The target is a DUF4325 domain-containing protein from the Bacteroidota/Chlorobiota group.

Target sequence: MLKLIEKYNTTHLSTRTHAKQVFDDLMSLEPSKQVLDFTGIEFSSRSFMVQLYAMLASQHSQARFSNMNDQVEQMYRLALNAYNKPAAFQVSVDIGNAPRVMVLS

Starting nanobody binder, numbered sequentially along its chain: QVQLVESGGGLVQAGDSLTLSCAASGRRLSIYYLGWFRQHPGKEREFVASISGVSDKTYYADSVKGRFTISRDDVKNMVYLQMNSLKPEDTAVYYCAASNLAGSPYDPEAYAYWGQGTQVTVSS

Predicted structure:
């Protein structure tokens, strides 16, 4: 388990450089111990969470995110949606442009 | 890619209890909700219960509140539906489902991954 507030002595996670450091430290643990503990973390920037999530997802990580407050979880949801959302096929119905972008089921 | 396999269905008497299990495999980070839906004969799928993959927040259909409990085991990658005080009206095929997007936990359209289903039959 990686306890973020204890490891980095901060309540705010805001940079891509920090995301890389967190990723490297987490990956140094045994896979069964790869848990990010957000207890005491008050803030995550979008760039931190998007970068961290994308690196973990691209490595097929089974890491768990735990104890996120509402603000941090909102950034997690944005990161998850950004990574898993298909390339935007937005349907804009007009003459000369076939639907190209759509939220489809 | 996520695969879901249900187990634990069967034939029981009204008033009995039954536990459904769902084994999830594949990319854990692709899952935001894990849930259960059911389909009565000739009807559309209806929501039963859901749990967040990143918190312990749970959601229940009104028809099952107080009787059913959803839980998960992150070590085994399992989600469970404990069904108590079963009624003939609970007879359905039960599906495990997982969402790959943070959306509505109640809407089957928010769930990208589905199991094959397990039959639950409650006789009077």
């Amino acid at each position: 388990m990686l306890k973020l507030i204890e490891k980095y002595n901060t309540t705010h996670l805001s940079t891509r450089t920090h995301a890389k450091q967190v990723f490297d430290d987490l990956m140094s643990l045994e896979p069964s111990k790869q848990v990010l503990d957000f207890t005491g973390i008050e803030f995550s920037s979008r760039s931190f969470m998007v970068q961290l999530y994308a690196m973990l997802a691209s490595q097929h990580s089974q890491a768990r995110f735990s104890n996120m407050n509402d603000q941090v979880e909102q950034m997690y949801r944005l990161a998850l949606n950004a990574y898993n959302k298909p390339a935007a096929f937005q349907v804009s119905v007009d003459i000369g442009n076939a639907p190209r972008v759509m939220v489809l089921s | 890619q996520v695969q879901l396999v249900e187990s634990g269905g069967g034939l029981v008497q009204a008033g009995d209890s039954l536990t459904l299990s769902c084994a999830a495999s594949g990319r854990r980070l692709s899952i935001y909700y894990l849930g259960w839906f059911r389909q009565h004969p000739g009807k559309e799928r209806e929501f039963v219960a859901s749990i967040s993959g990143v918190s312990d927040k749970t959601y229940y259909a009104d028809s099952v509140k107080g009787r059913f409990t959803i839980s998960r085991d992150d070590v085994k990658n399992m989600v469970y539906l404990q069904m108590n005080s079963l009624k003939p009206e609970d007879t359905a095929v039960y599906y495990c489902a997982a969402s790959n997007l943070a959306g509505s936990p109640y809407d089957p359209e928010a769930y990208a991954y589905w199991g094959q289903g397990t039959q639950v039959t409650v006789s009077s």

All structures and effects on binding described here are computed predictions, not measurements.

## Design 1

The binder takes lysine in place of Arg27 (CDR1), arginine in place of Ser52 (CDR2) and isoleucine in place of Asn100 (CDR3). On the target, Arg27 hydrogen-bonds to Ala57 and His60, Ser52 grazes Glu73, and the Asn100 backbone bonds to Asn84. Should the binder carry these edits, its predicted affinity falls sharply. No reliable pose emerges, and no single edit can be blamed.

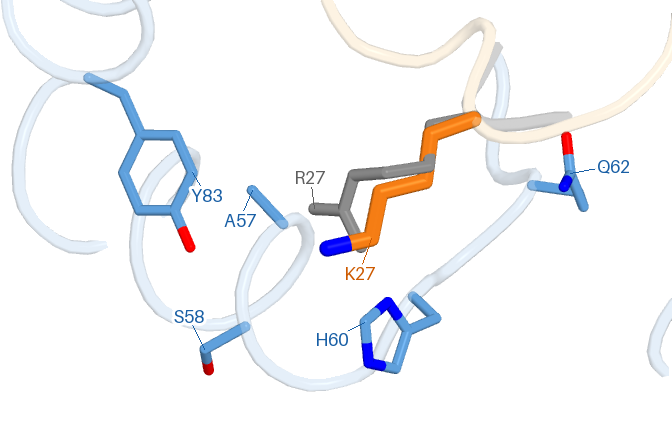
Lysine in place of Arg27, overlaid on the earlier pose near target Ala57, His60 and Gln62, with the old side chain gray, the new orange and the target blue. Throughout, dashed lines are the polar contacts of just the one model drawn; the text goes by what most predictions agree on, which may be fewer bonds.

## Design 2

Histidine goes in place of binder Ala102, which rests against target Arg77 and bonds through its backbone to Asn81. With histidine in place, the binder is predicted to underperform the running best by far. Its placement is uncertain; the ring may be too bulky for this helix surface.

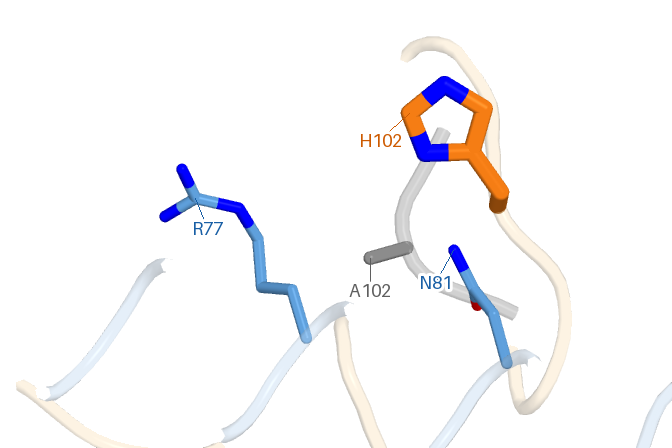
Histidine at 102, overlaid on the earlier pose beside target Arg77 and Asn81.

## Design 3

Glycine goes in place of binder Leu101, which lies against target Asn81, Asn84 and Lys85. The edit greatly weakens predicted binding. The model finds no dependable pose, perhaps because glycine removes packing and loosens CDR3.

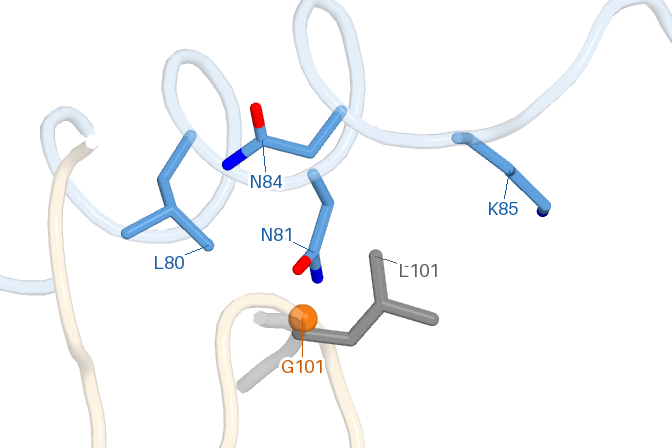
Glycine at 101, overlaid on the earlier pose near target Asn81, Asn84 and Lys85.

## Design 4

The binder takes isoleucine in place of Gly26, tyrosine in place of Arg28 and valine in place of Ala102. Gly26 and Arg28 make backbone bonds to target Gln62, Arg28 also leans on the like-charged Arg64, and Ala102 meets Arg77 and Asn81. With these edits, expected affinity drops steeply. The pose is too uncertain to suggest a cause.

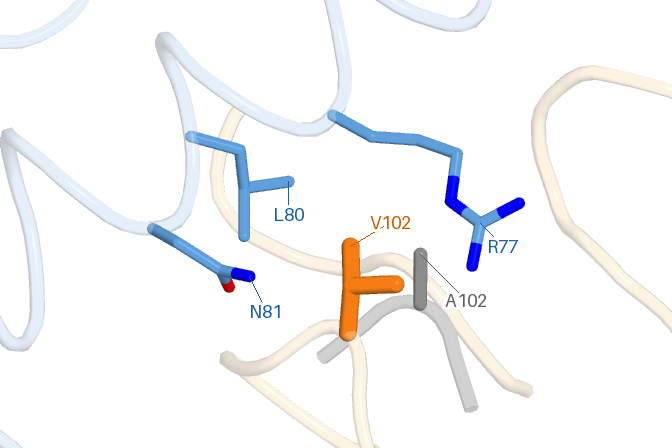
Valine at 102 with target Arg77, Leu80 and Asn81.

## Design 5

The binder takes tyrosine in place of Ile31, phenylalanine in place of Tyr32 and glycine in place of Ser55. Tyr32 hydrogen-bonds to target Glu73 and covers Tyr76, Arg77 and Leu80; Ile31 brushes Leu80, and Ser55 brushes Glu73. This binder is predicted to trail the running best badly. It has no trustworthy pose, and losing the Tyr32 hydroxyl is only one possible cause.

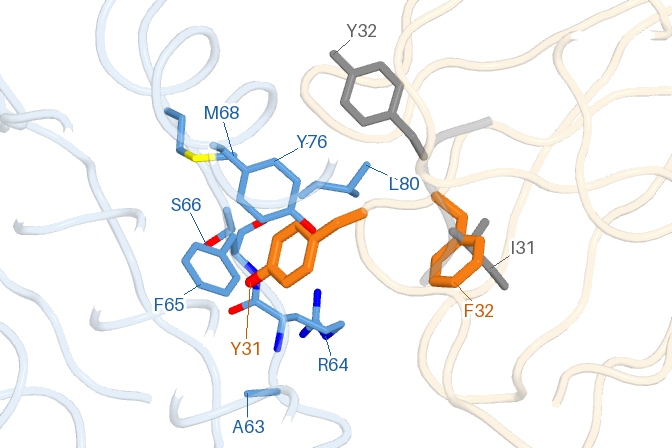
Phenylalanine at 32 and tyrosine at 31, overlaid on the earlier pose near target Phe65, Tyr76 and Leu80.

## Design 6

Asparagine goes in place of binder Arg27, which bonds to target His60 and the Ala57 backbone. The edit strengthens predicted binding and is carried forward. Asn27 only skims Ser61 and Gln62, and binder Arg28 stops packing against target Arg64. These lost contacts do not explain the gain.

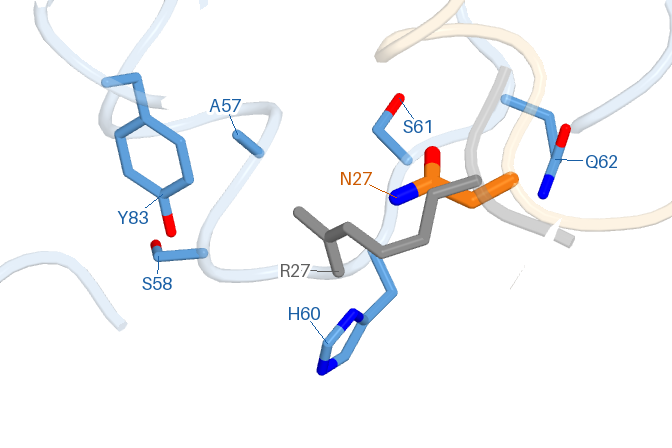
Asparagine at 27 with target Ala57, His60, Ser61 and Gln62.

## Design 7

Asparagine goes in place of binder Gly53, a CDR2 residue without steady target contact. Should the binder carry it, predicted affinity rises, so it joins Asn27 in the running best. Asn53 makes no steady contact either; any effect may act through loop shape.

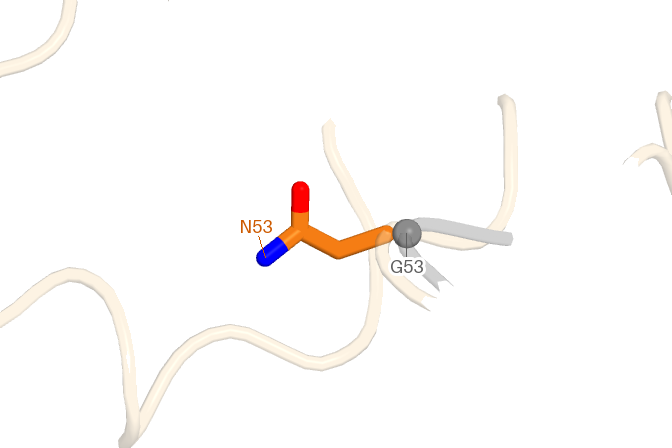
Asparagine at 53, with no target residue near enough to draw.

## Design 8

Serine goes in place of binder Ala102, which contacts target Arg77 and Asn81. With serine in place, the binder is predicted to fall far below the running best. Ser102 hydrogen-bonds to both residues, but binder Asn100 loses its bond to Asn84, and Leu101 leaves Asn81 and Asn84. In this pose, the new bonds seem not to repay the disturbance to CDR3.

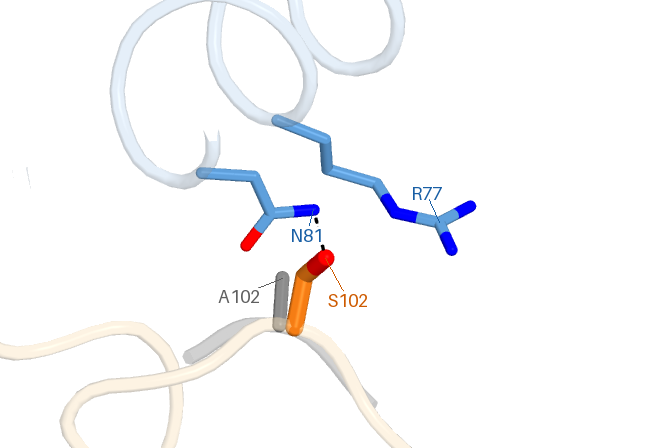
Serine at 102 with target Arg77 and Asn81.

## Design 9

Leucine goes in place of binder Tyr32, which spans target Glu73, Tyr76, Arg77 and Leu80. The edit severely weakens modelled binding. Leu32 keeps Tyr76 and Arg77 but loses Leu80 and the Glu73 bond, while hydrogen bonds elsewhere rearrange. Leucine probably lacks the reach and polar tip that suit this helix.

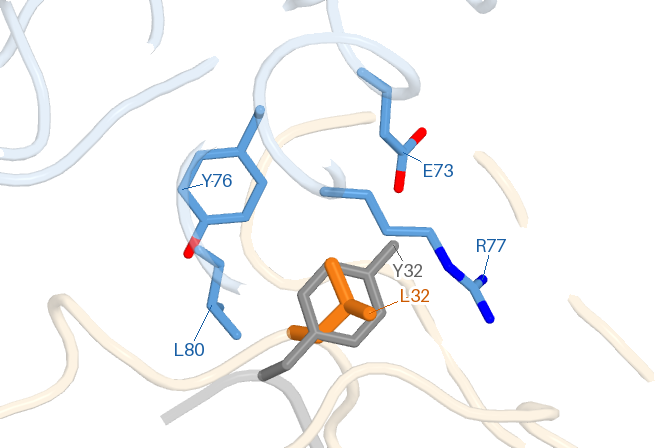
Leucine at 32 with target Glu73, Tyr76, Arg77 and Leu80.

## Design 10

The binder takes phenylalanine in place of Tyr32, isoleucine in place of Val54 and aspartate in place of Ser55. All the old residues touch target Glu73, and Val54 also packs against Met68 and Tyr76. Should the binder carry these edits, predicted affinity falls markedly. Phe32 retains the helix packing without the Glu73 bond, Ile54 keeps only Tyr76, and Asp55 brings negative charge near Glu73. Each could contribute.

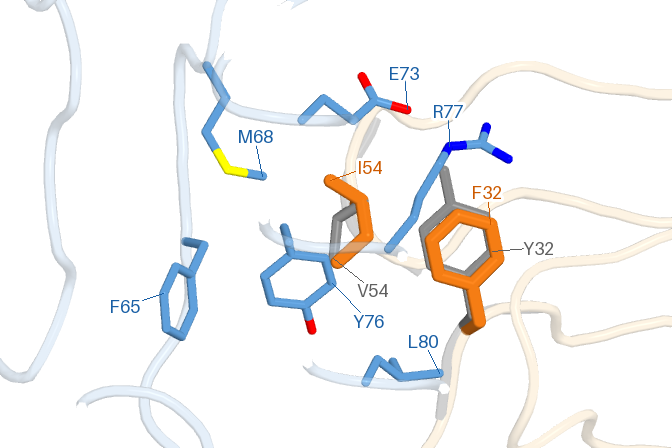
Phenylalanine at 32 and isoleucine at 54 near target Met68, Glu73 and Tyr76, with the old binder overlaid on the new pose.

## Design 11

Glycine again goes in place of binder Leu101, beside target Asn81, Asn84 and Lys85, now with Asn27 and Asn53 present. With it, the binder is expected to lag far behind the running best. Gly101 makes a backbone bond to Arg77, but binder Asn100 and Ala102 lose their holds. The leucine likely helps seat the whole loop.

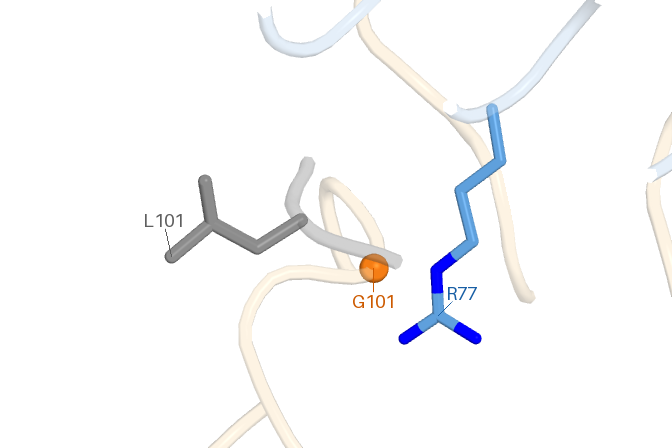
Glycine at 101 near target Arg77, with the old binder overlaid on the new pose.

## Design 12

The binder takes leucine in place of Gly26, alanine in place of Arg28 and tyrosine in place of Asn100. The old backbones bond to target Gln62 (Gly26, Arg28) and Asn84 (Asn100). Together the edits greatly weaken predicted binding. Tyr100 packs against Asn84 and Pro86, but those backbone bonds all disappear, which may account for the decline.

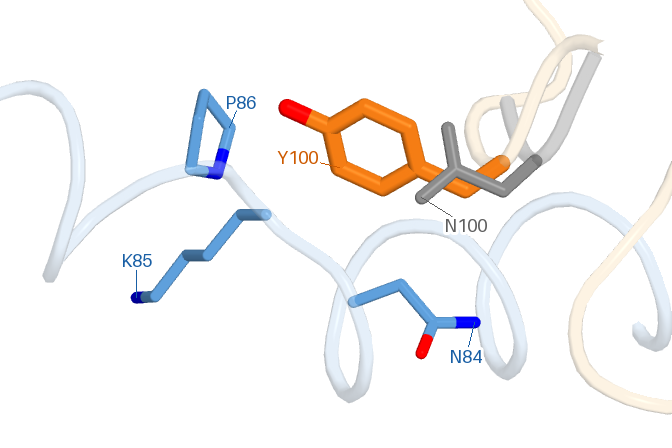
Tyrosine at 100 with target Asn84, Lys85 and Pro86.

## Design 13

The binder takes isoleucine in place of Arg28, asparagine in place of Ser52 and valine in place of Leu101. The old residues contact target Gln62, Glu73 (lightly) and the Asn81 region, respectively. Should it carry these edits, computed affinity drops sharply. Ile28 packs against Gln62 and Arg64, and Asn52 bonds to Glu73. However, Val101 hardly reaches the helix, and the backbone bonds of positions 28 and 100 vanish, plausibly outweighing those gains.

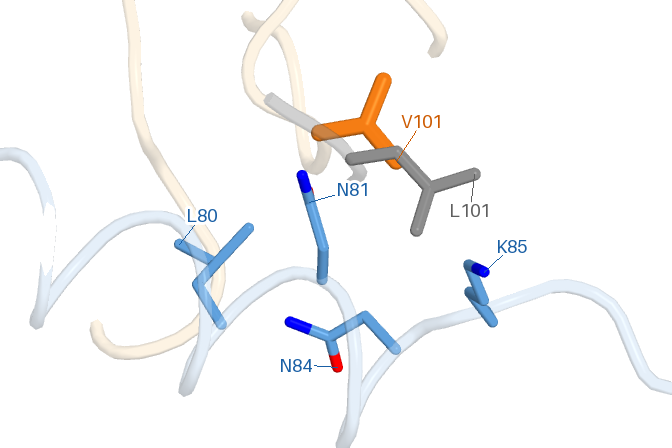
Valine at 101 with target Leu80, Asn81, Asn84 and Lys85.

## Design 14

Serine goes in place of binder Arg28, whose backbone bonds to target Gln62. With serine in place, the binder is predicted to underperform the running best substantially. Ser28 bonds to the Gln62 backbone, while binder framework Asp74 stops packing against target Arg64. The long arginine may help organize this edge, though the contacts hardly explain so large a loss.

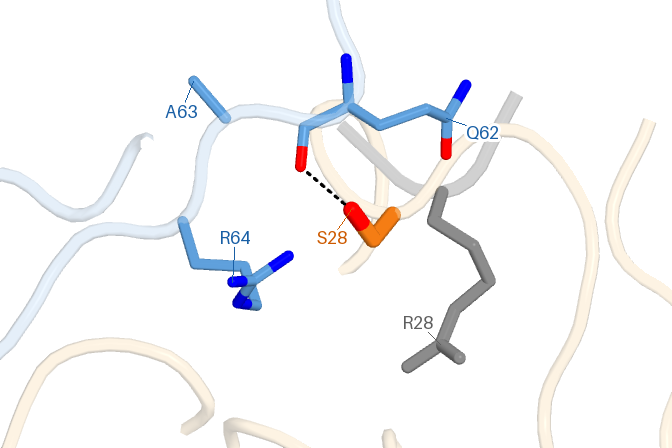
Serine at 28 with target Gln62, Ala63 and Arg64.

## Design 15

Threonine goes in place of binder Asn100, whose backbone bonds to target Asn84. The edit leaves predicted binding about unchanged and is not kept. The bond persists, presumably because it does not need the asparagine side chain.

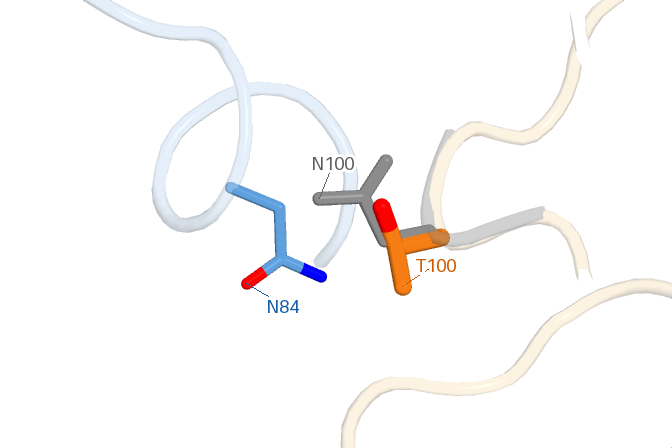
Threonine at 100 with target Asn84.

## Design 16

Glycine goes in place of binder Ser52, which grazes target Glu73. Should the binder carry it, expected affinity holds roughly steady, and the running best stands. Gly52 has no steady contact, suggesting that the serine adds little in this pose.

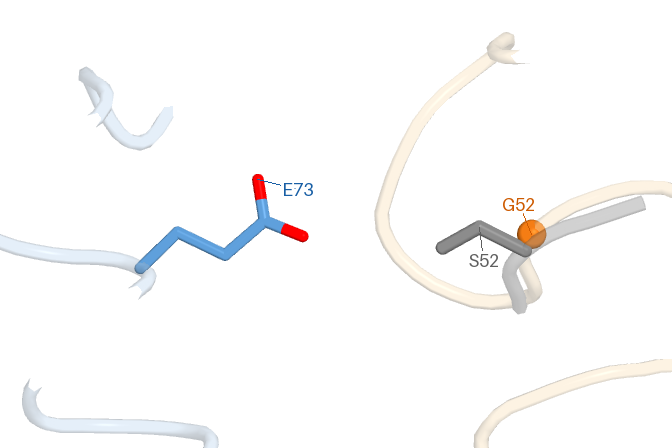
Glycine at 52 near target Glu73.

## Design 17

Leucine goes in place of binder Ser55, which lightly touches target Glu73. With leucine in place, the binder is predicted to underperform the running best. Leu55 packs against Glu73, where a nonpolar group probably screens the carboxylate from water without offering a hydrogen bond.

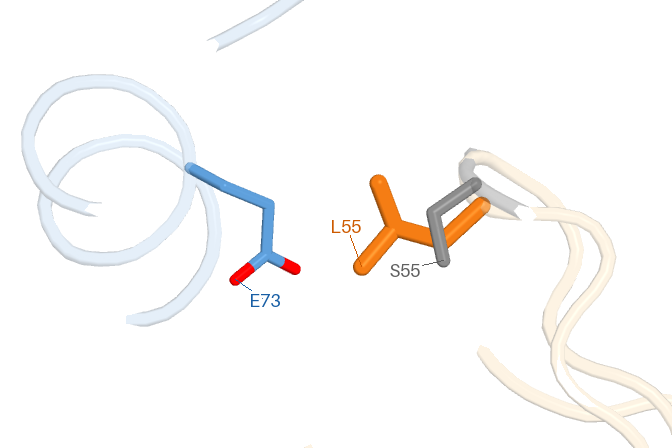
Leucine at 55 with target Glu73.

## Design 18

Tryptophan goes in place of binder Ile31, which brushes target Leu80. The edit greatly weakens predicted binding. No convincing pose remains, so the large ring may not fit here.

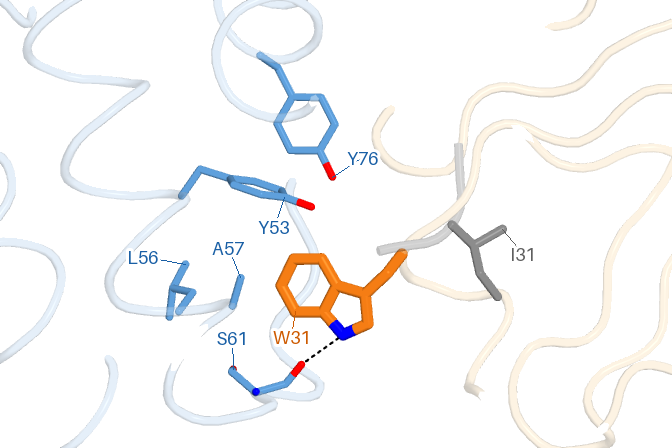
Tryptophan at 31 with target Tyr53, Leu56, Ala57 and Tyr76.

## Design 19

The binder takes glutamine in place of Asn27, asparagine in place of Ser30 and serine in place of Ala102. Asn27 skims target Gln62, the Ser30 backbone bonds to Asn84, and Ala102 meets Arg77 and Asn81. Should the binder carry these edits, predicted affinity rises, and all are kept.

The pose shifts. Gln27 packs against His60, while Asn30 and Ser102 touch the target only lightly. The backbones of binder Leu29 and Ile31 gain bonds to target Tyr76, although Arg28 loses its Gln62 bond and Tyr32 loses its Glu73 bond and Tyr76 packing. Reseating of CDR1 may explain the gain, but no edit earns sole credit, and Ser102 alone scored far worse.

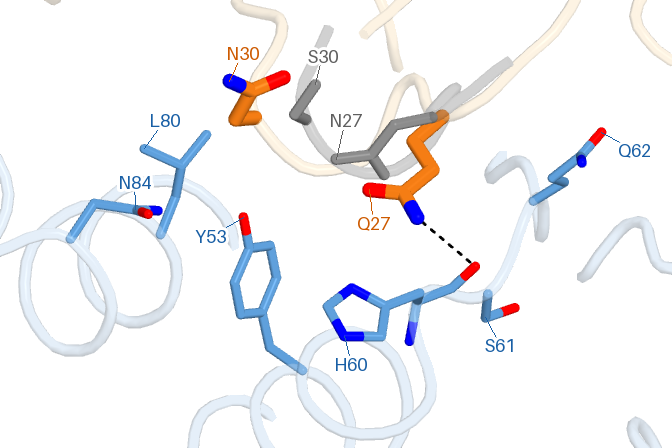
Asparagine at 30 and glutamine at 27 near target Tyr53, His60 and Asn84, with the old binder overlaid on the new pose.

## Final design

Design 19 is the best overall, carrying Gln27, Asn30, Asn53 and Ser102. Its interface is confidently modelled, and its predicted binding is far better than that of the start.

Final sequence: QVQLVESGGGLVQAGDSLTLSCAASGQRLNIYYLGWFRQHPGKEREFVASISNVSDKTYYADSVKGRFTISRDDVKNMVYLQMNSLKPEDTAVYYCAASNLSGSPYDPEAYAYWGQGTQVTVSS

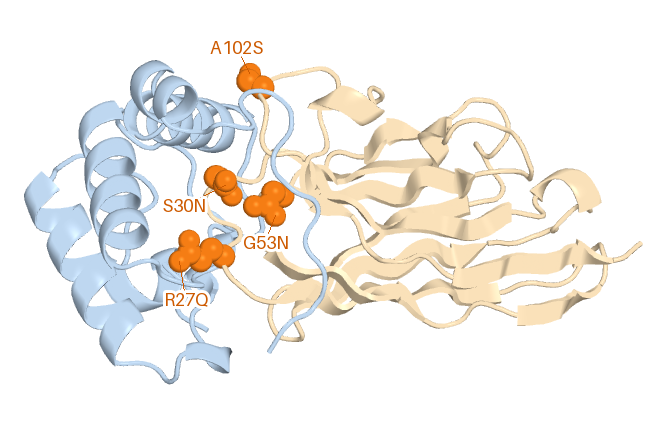
The final complex, with the target pale blue, the binder pale orange and side chains differing from the start as orange spheres.

## What the target wants

The predictions favor an interface led by CDR1 and CDR2. Binder Leu29, never varied, supplies a hydrophobic side chain against target Tyr53, Leu56, Ala57 and Phe65, and Val54 does likewise against Phe65, Met68 and Tyr76. Position 32 favors tyrosine, whose ring and polar tip end up at target Arg77, Leu80 and Asn81, while binder Tyr33 also engages Arg77.

The target's acidic patch appears to suit polar or basic partners: binder Ser52 and Ser55 bond to Glu73, and Lys57 pairs with Asp70 and Glu73. At the other edge, the predictions favor a neutral amide at binder position 27 and retaining Arg28, which lies against target Arg64.

They disfavor large rings at binder positions 31 and 102, leucine at 32 or 55, serine at 28, glycine at 101 and probably negative charge near target Glu73. These preferences can depend on the pose, as Ser102 shows.